# Designing a minibinder for a plant peptidylprolyl isomerase

The target is a peptidylprolyl isomerase from Mesangiospermae.

Target sequence: MFLRYSLFVIFFLSLISLQGFAKKAGDVTELQIGVKYKPKTCEIRAHKGDKIKVHYRGKLTDGKVFDSSFERGDPFEFELGSGQVIKGWDQGLLGACVGEKRKLKIPAKLGYGEQGSPPTIPGGATLIFDTELMAINEKPAGGEEDGGDADEDGDDEL

Starting binder sequence: EEFPEGETEEEFIERLRRMEEEYRPKRRGIMSPNFMRSIYRDYLEETGGDVDEAMRLLEESMKSQ

All structures here are computed models of binder and target together, so every binding outcome is a prediction rather than a measurement.

## Helices 2 and 3 against the target's strands

Binder Ser61, in helix 3, hydrogen-bonds to the backbone of target Val35. Does the substitution S61E raise predicted binding?

It doesn't; it lowers it sharply, and the model finds no reliable placement for the binder. A longer, charged side chain may fit poorly against the target's backbone. The starting design remains the parent sequence, on which the next round builds.

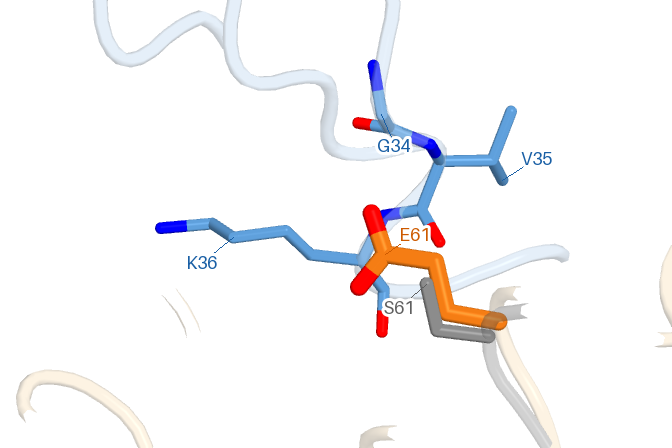
S61E near target Gly34, Val35 and Lys36, with the old side chain gray, the new one orange and target residues blue. Only one of the repeated predictions is pictured each time, with dashes for its possible hydrogen bonds; the text follows the consensus of the predictions, so the two can differ.

Binder Phe35, in helix 2, rests against target Gln32, Ile33, Gly34, Lys103 and Lys105. Binder Ser61 bonds to target Val35, while binder Ile13 and Asn34 make no lasting contact. Would you expect I13V, N34E, F35S and S61F together to hold the target more firmly?

No, far less firmly in the prediction, with no dependable pose. Losing the aromatic ring at position 35 is a plausible cause, but this round cannot separate the substitutions.

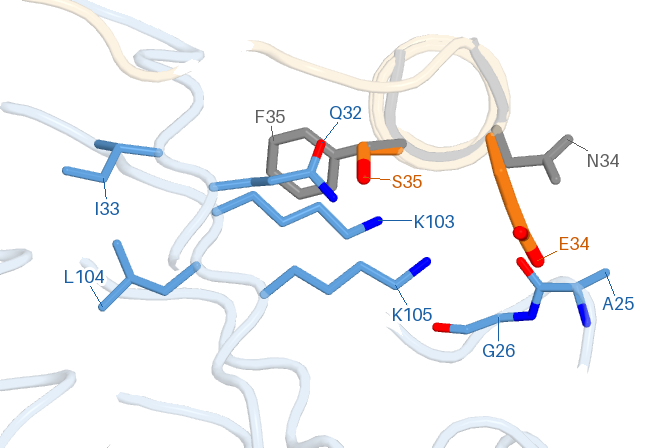
F35S and N34E, with target Gln32, Ile33, Lys103 and Lys105.

Binder Ile39 lies against target Lys36 and Lys103, and binder Tyr43 touches that same Lys36 and bonds to its backbone. In the binder's tail, Ser64 makes a backbone hydrogen bond to target Lys38, and Gln65 grazes target Ile33 to Val35. Is the I39L, Y43V, S64N and Q65Y variant a stronger or weaker binder than the parent sequence?

Neither: it is predicted to be about on par, and it is not kept. The pose shifts, with binder Leu39 on target Gly34, binder Val43 on target Lys36, and binder Asn64 disengaged. The new Tyr65 meets target Ile33, Val35 and Arg102, hydrogen-bonding to the arginine. Binder Glu46 gains a salt bridge to target Lys101, and binder Leu57 reaches target Lys36. However, binder Ser38 loses its backbone bond to target Lys103, and binder Asp42 its bridge to target Lys36, so gains and losses may cancel.

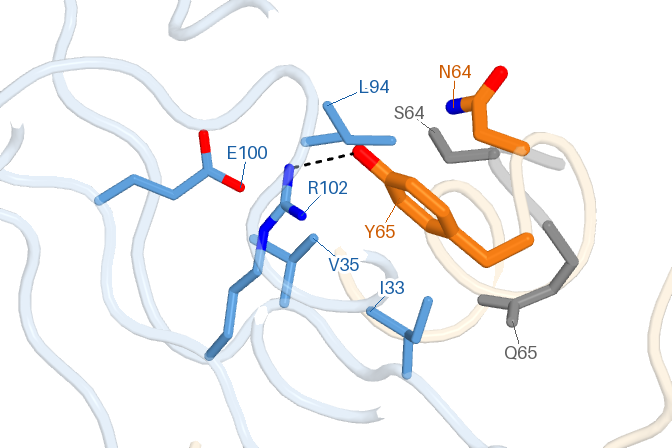
Q65Y and S64N, with target Ile33, Val35 and Arg102.

Binder Ser38, in helix 2, hydrogen-bonds to target Lys103 through both backbone and side chain. Can you say whether S38R raises predicted binding?

It doesn't; it lowers it greatly, leaving no trustworthy pose. Arginine probably brings unwelcome bulk and positive charge next to the lysine.

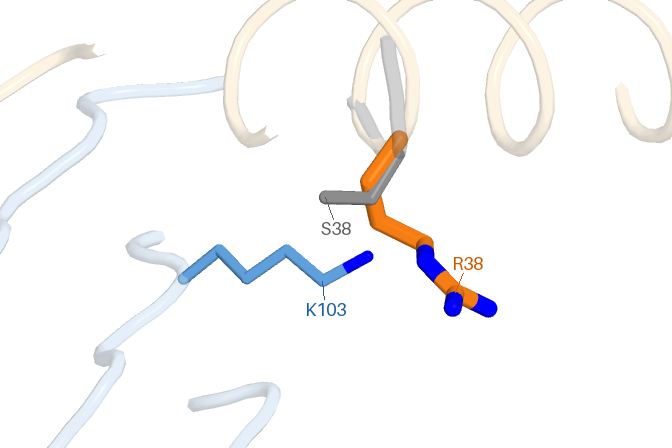
S38R beside target Lys103.

Binder Ile39 and Tyr43 both contact target Lys36, binder Ser61 bonds to target Val35, and binder Asn34 has no steady partner. Do N34G, I39Y, Y43N and S61E leave the target bound more firmly than the parent sequence does?

No, much less firmly, according to the model, which cannot settle the complex. S61E was already harmful alone and could suffice, so the other substitutions cannot be judged.

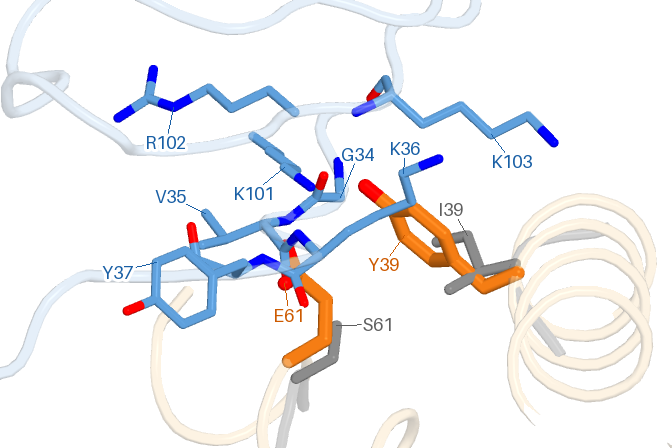
I39Y and S61E, with target Val35, Lys36 and Lys103.

Binder Phe35 and Ser38 share target Lys103, while binder Ser61 bonds to target Val35 and binder Gln65 brushes it. Does combining F35L, S38W, S61I and Q65D give a stronger or weaker binder?

Far weaker, as computed, with no credible new contacts. Removing the ring and both serine hydroxyls may cost packing and hydrogen bonding at once.

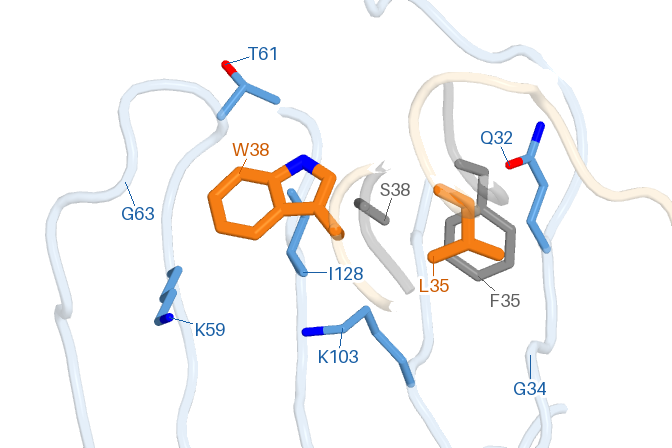
F35L and S38W, with target Gln32, Gly34 and Lys103.

Binder Asp42, in helix 2, forms salt bridges with target Lys36 and Lys103 but also sits near the negative target Asp130. Does the neutralizing substitution D42N raise predicted binding?

It doesn't; it lowers it steeply, and the pose becomes uncertain. Asparagine is nearly the same size as aspartate, which suggests that attraction to the lysines outweighs any repulsion from target Asp130.

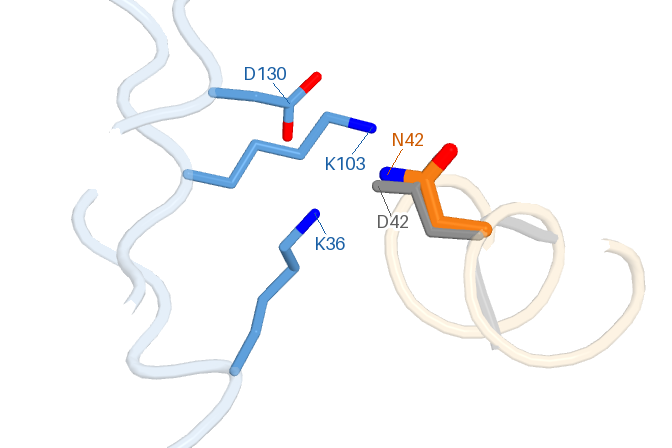
D42N among target Lys36, Lys103 and Asp130.

Binder Ser61 reaches the backbone of target Val35 with a short side chain. Would you expect S61Q, longer but uncharged, to hold the target more firmly?

No, less firmly, though the predicted loss is smaller than with glutamate. Binder Gln61 keeps the hydrogen bond and adds packing against target Val35 and Lys36, so the contacts do not explain the decline. Length may carry a cost here that negative charge compounds.

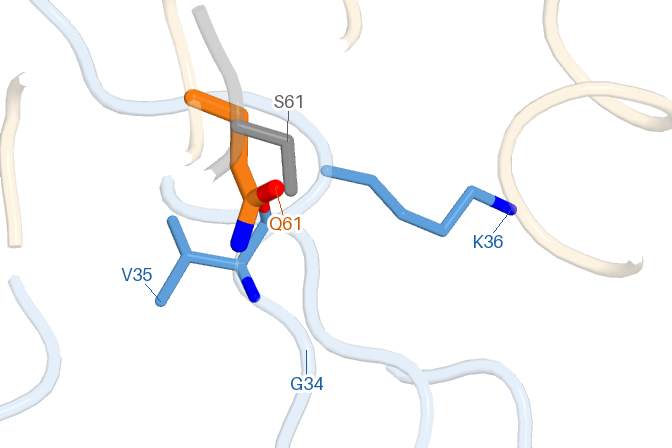
S61Q beside target Gly34, Val35 and Lys36.

## Helix 2 and the loop leading into it

Binder Phe35 spans the target strands carrying Gln32 and Lys103. Binder Ile30 and Gln65 only skim the first of these, and binder Asn34 stays clear. Is the I30L, N34K, F35I and Q65R variant stronger or weaker than the parent sequence?

Much weaker in the prediction, without a convincing pose. The lost ring may be responsible, as may positive charge added near a lysine-rich surface.

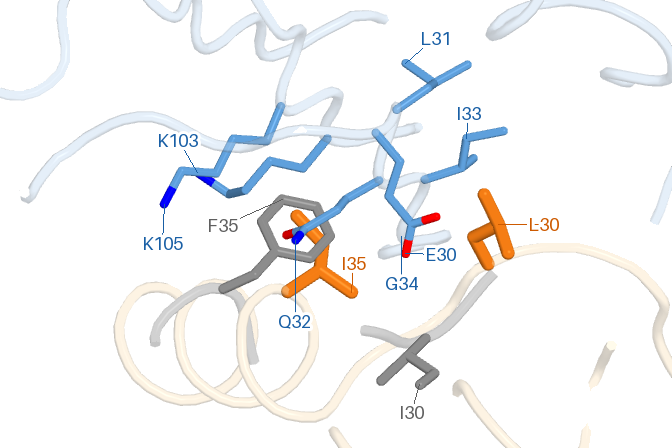
F35I and I30L, with target Gln32, Ile33, Gly34, Lys103 and Lys105.

Binder Met31 lightly touches target Gln32 to Gly34, where binder Phe35 packs. Binder Tyr43 bonds to the backbone of target Lys36, and binder Glu21 has no stable contact. Do E21R, M31I, F35A and Y43F raise predicted binding?

They don't; they lower it severely, and no clear complex emerges. Alanine removes most of the packing surface at position 35, and phenylalanine lacks tyrosine's hydroxyl, so either could contribute.

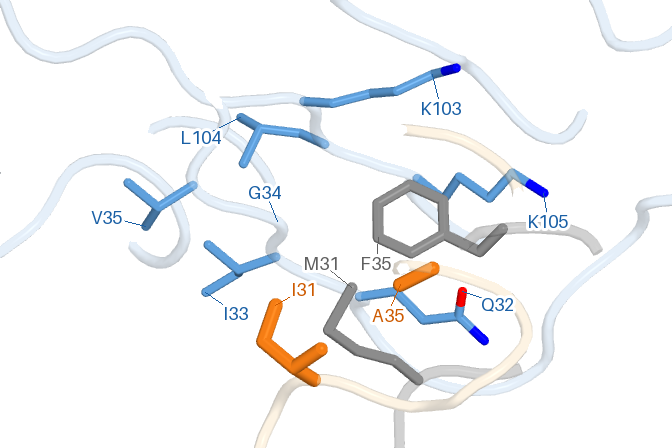
F35A and M31I, with target Gln32 to Val35 and Lys103 to Lys105.

Binder Met31, Phe35 and Ser61 all lie along the target strand from Gln32 to Val35, whereas binder Arg27 has no regular partner. Would R27M, M31F, F35N and S61Y leave the target bound more firmly?

No, far less firmly in the model, with the placement unresolved. New rings elsewhere apparently cannot replace the one at position 35, and tyrosine may crowd position 61.

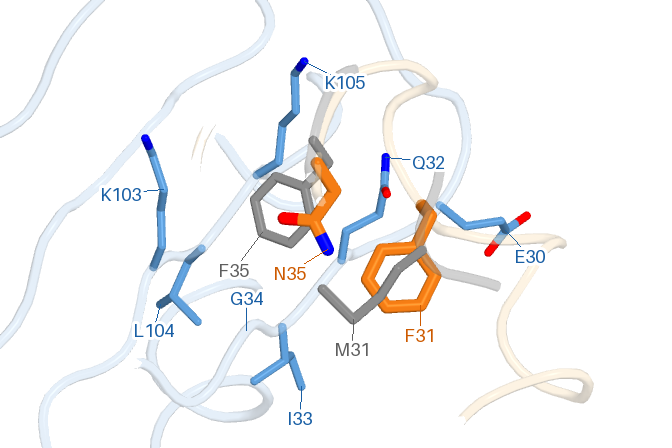
F35N and M31F, with target Gln32, Ile33, Gly34 and Lys103.

Binder Ile30, in the loop, makes only glancing contact with target Gln32. Is the I30N variant a stronger or weaker binder than the parent sequence?

Stronger, by prediction, and it becomes the new parent sequence. Binder Asn30 still only grazes target Gln32, but binder Glu46 gains a salt bridge with target Lys36. The local contacts do not explain the gain; a polar residue may suit this loop and subtly adjust how the binder sits.

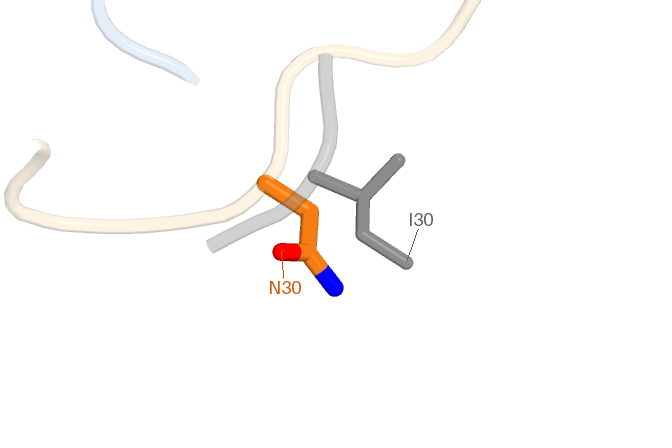
I30N, with no target residue close enough to be drawn.

In this parent sequence, binder Asp42 presses against target Lys36 and bridges to both it and target Lys103, still near target Asp130. Does D42I raise predicted binding?

It doesn't; it lowers it drastically, with no reliable pose. As with asparagine, the likely cause is the missing negative charge between the lysines.

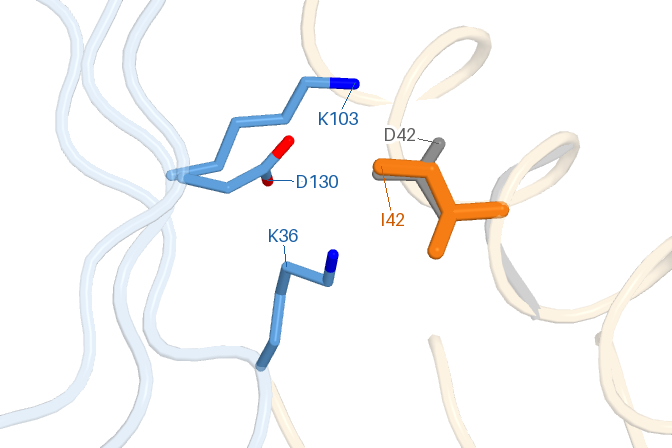
D42I among target Lys36, Lys103 and Asp130.

Binder Ile39 now only brushes target Gly34, Lys36 and Lys103. Do you think the larger side chain of I39W holds the target more firmly?

No, much less firmly, as modelled, and its position cannot be trusted. Light contact need not mean spare room: tryptophan may crowd the lysines that binder Asp42 engages.

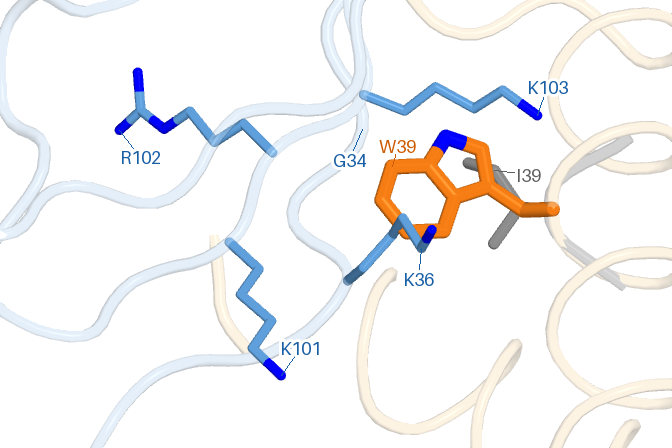
I39W near target Gly34, Lys36 and Lys103.

Binder Asn30 skims target Gln32, binder Phe35 covers the neighboring strand surface, binder Asp42 pairs with the lysines, and binder Ser61 bonds to target Val35. Do N30L, F35I, D42Q and S61Y make a stronger or weaker binder?

Far weaker, the prediction says, with no settled pose. Losing the charge at position 42 fits the earlier declines, although any of these substitutions could share the blame.

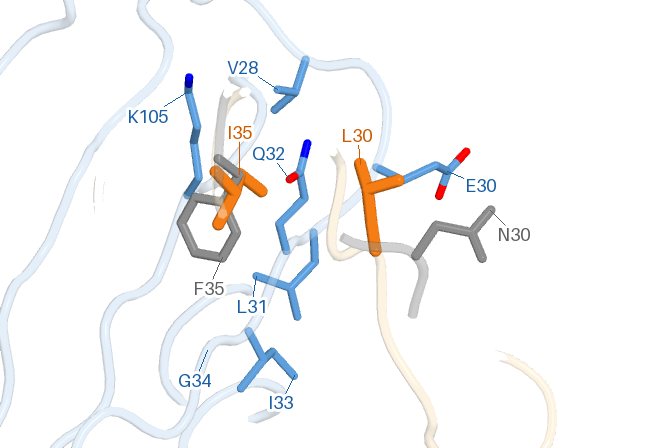
F35I and N30L, with target Gln32, Ile33, Gly34 and Lys105.

## The loop and the tail

In the binder's loop, Arg27 has no steady contact, and Arg28 leans on target Ile33 near the positive target Arg102. In its tail, Ser64 makes a backbone bond to target Lys38, and Gln65 now lies against target Gly34 and Val35, bonding to the latter's backbone. Do R27Q, R28L, S64D and Q65V raise predicted binding?

They do, and all four join the parent sequence. Binder Leu28 keeps the packing on target Ile33 without a positive charge, and binder Asp64 forms a salt bridge with target Lys38. Binder Val65 only grazes target Val35 and Lys38, while binder Glu46 loses its salt bridge and binder Ser61 its hydrogen bond. Better charge matching plausibly outweighs these losses, though no single substitution can be credited.

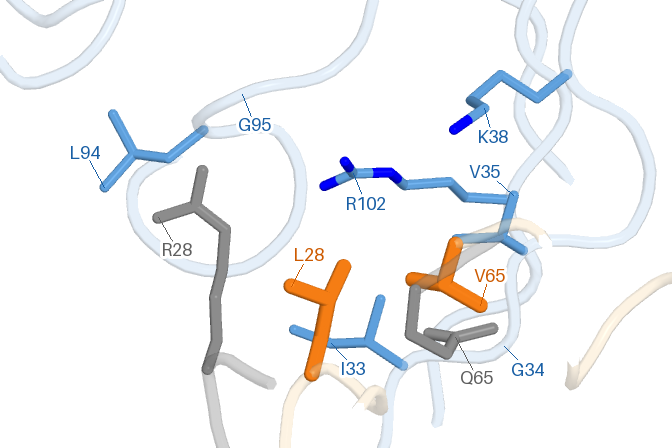
R28L and Q65V, with target Ile33, Val35, Lys38 and Arg102.

## The contact face of helix 2

Binder Leu28 rests on target Ile33, and binder Phe35, Ser38 and Ile39 all meet target Lys103. Would you expect L28G, F35Y, S38V and I39F to hold the target more firmly than the updated parent sequence?

No, far less firmly in the computed result, which offers no dependable contacts. Glycine gives up packing, valine lacks a hydroxyl, and the larger residues at 35 and 39 may not fit.

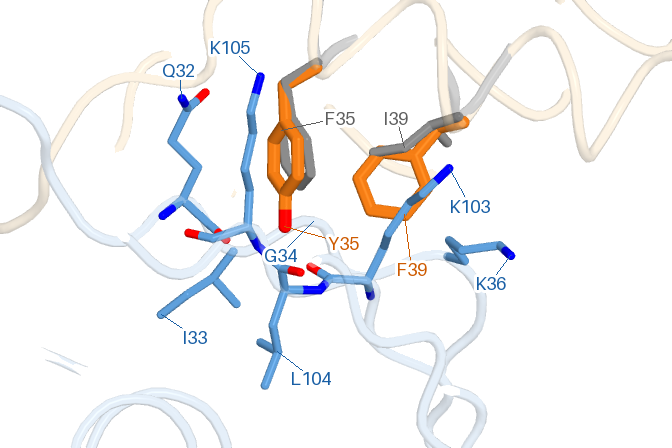
F35Y and I39F, with target Gln32, Gly34, Lys36 and Lys103.

Binder Ser32 hydrogen-bonds to target Gln32, and binder Leu28 touches target Ile33. Binder Ser38 and Asp42 both engage target Lys103. Is the L28V, S32H, S38W and D42Q variant stronger or weaker?

Much weaker by prediction, with no well-defined pose. Disturbing several polar contacts together, including the salt bridges at position 42, is the likely reason.

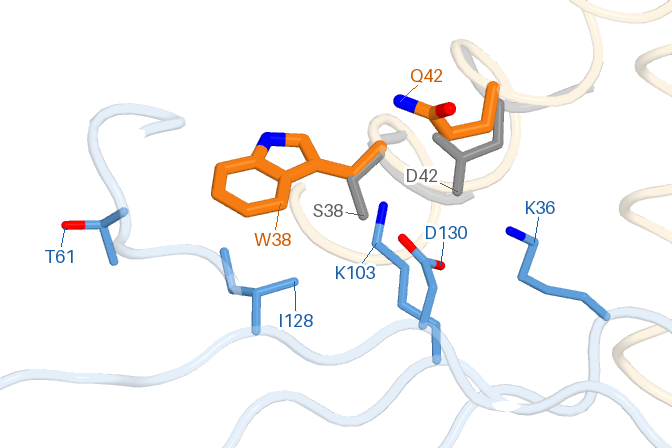
D42Q and S38W, with target Lys36, Lys103 and Asp130.

Binder Phe35 still covers target Gln32, Ile33, Gly34, Lys103 and Lys105. Can you say whether F35I alone raises predicted binding?

It doesn't; it lowers it sharply, and the binder has no reliable placement. With this position isolated, hydrophobicity alone appears insufficient. A flat ring can probably lie over the target's glycine and along the lysine chains in a way that branched isoleucine cannot.

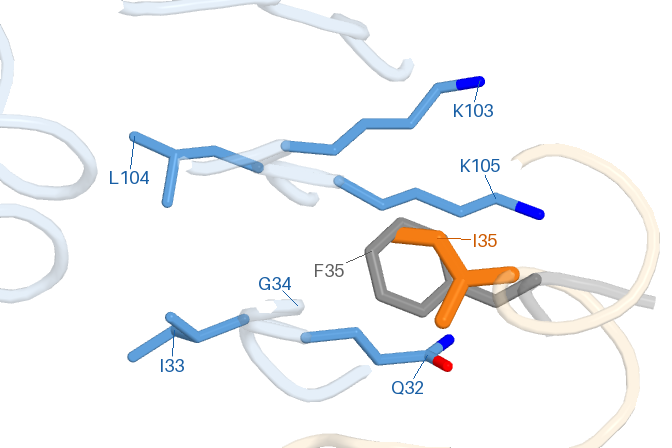
F35I, with target Gln32 to Gly34 and Lys103 to Lys105.

## The interface as a whole

The best design carries R27Q, R28L, I30N, S64D and Q65V. It is predicted to bind far better than the starting design, and its interface is modelled with confidence.

Final binder sequence: EEFPEGETEEEFIERLRRMEEEYRPKQLGNMSPNFMRSIYRDYLEETGGDVDEAMRLLEESMKDV

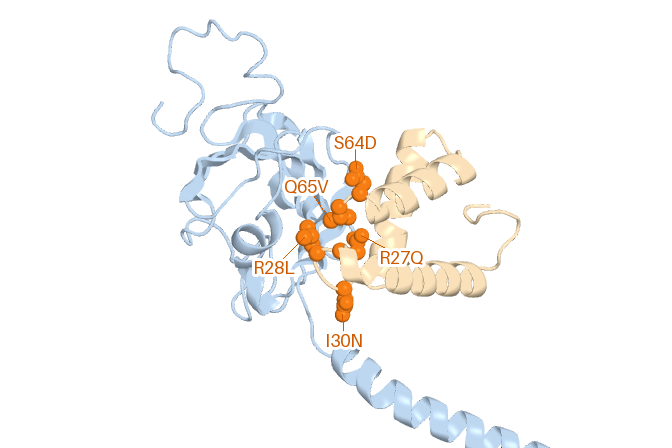
The whole final complex, with the target pale blue, the binder pale orange and side chains that differ from the start as orange spheres.

The predictions favor a binder that lays helix 2 across the target's lysine-rich strands. Single substitutions support phenylalanine at binder position 35, a small hydrogen-bonding serine at 38, a modest aliphatic side chain at 39, and a negative charge at 42 between target Lys36 and Lys103. Serine is also preferred at binder position 61, although its hydrogen bond is absent from the best model. Binder Ser32 and Tyr43 bond to target Gln32 and Lys36 respectively, but neither is tested alone.

The predicted gains come at the edges. They favor asparagine at binder position 30 and, as part of a combined change, a neutral hydrophobic residue at 28 against target Ile33 and an acid at 64 facing target Lys38. The predictions argue against replacing binder Phe35, neutralizing binder Asp42, or placing large side chains at binder positions 38, 39 and 61.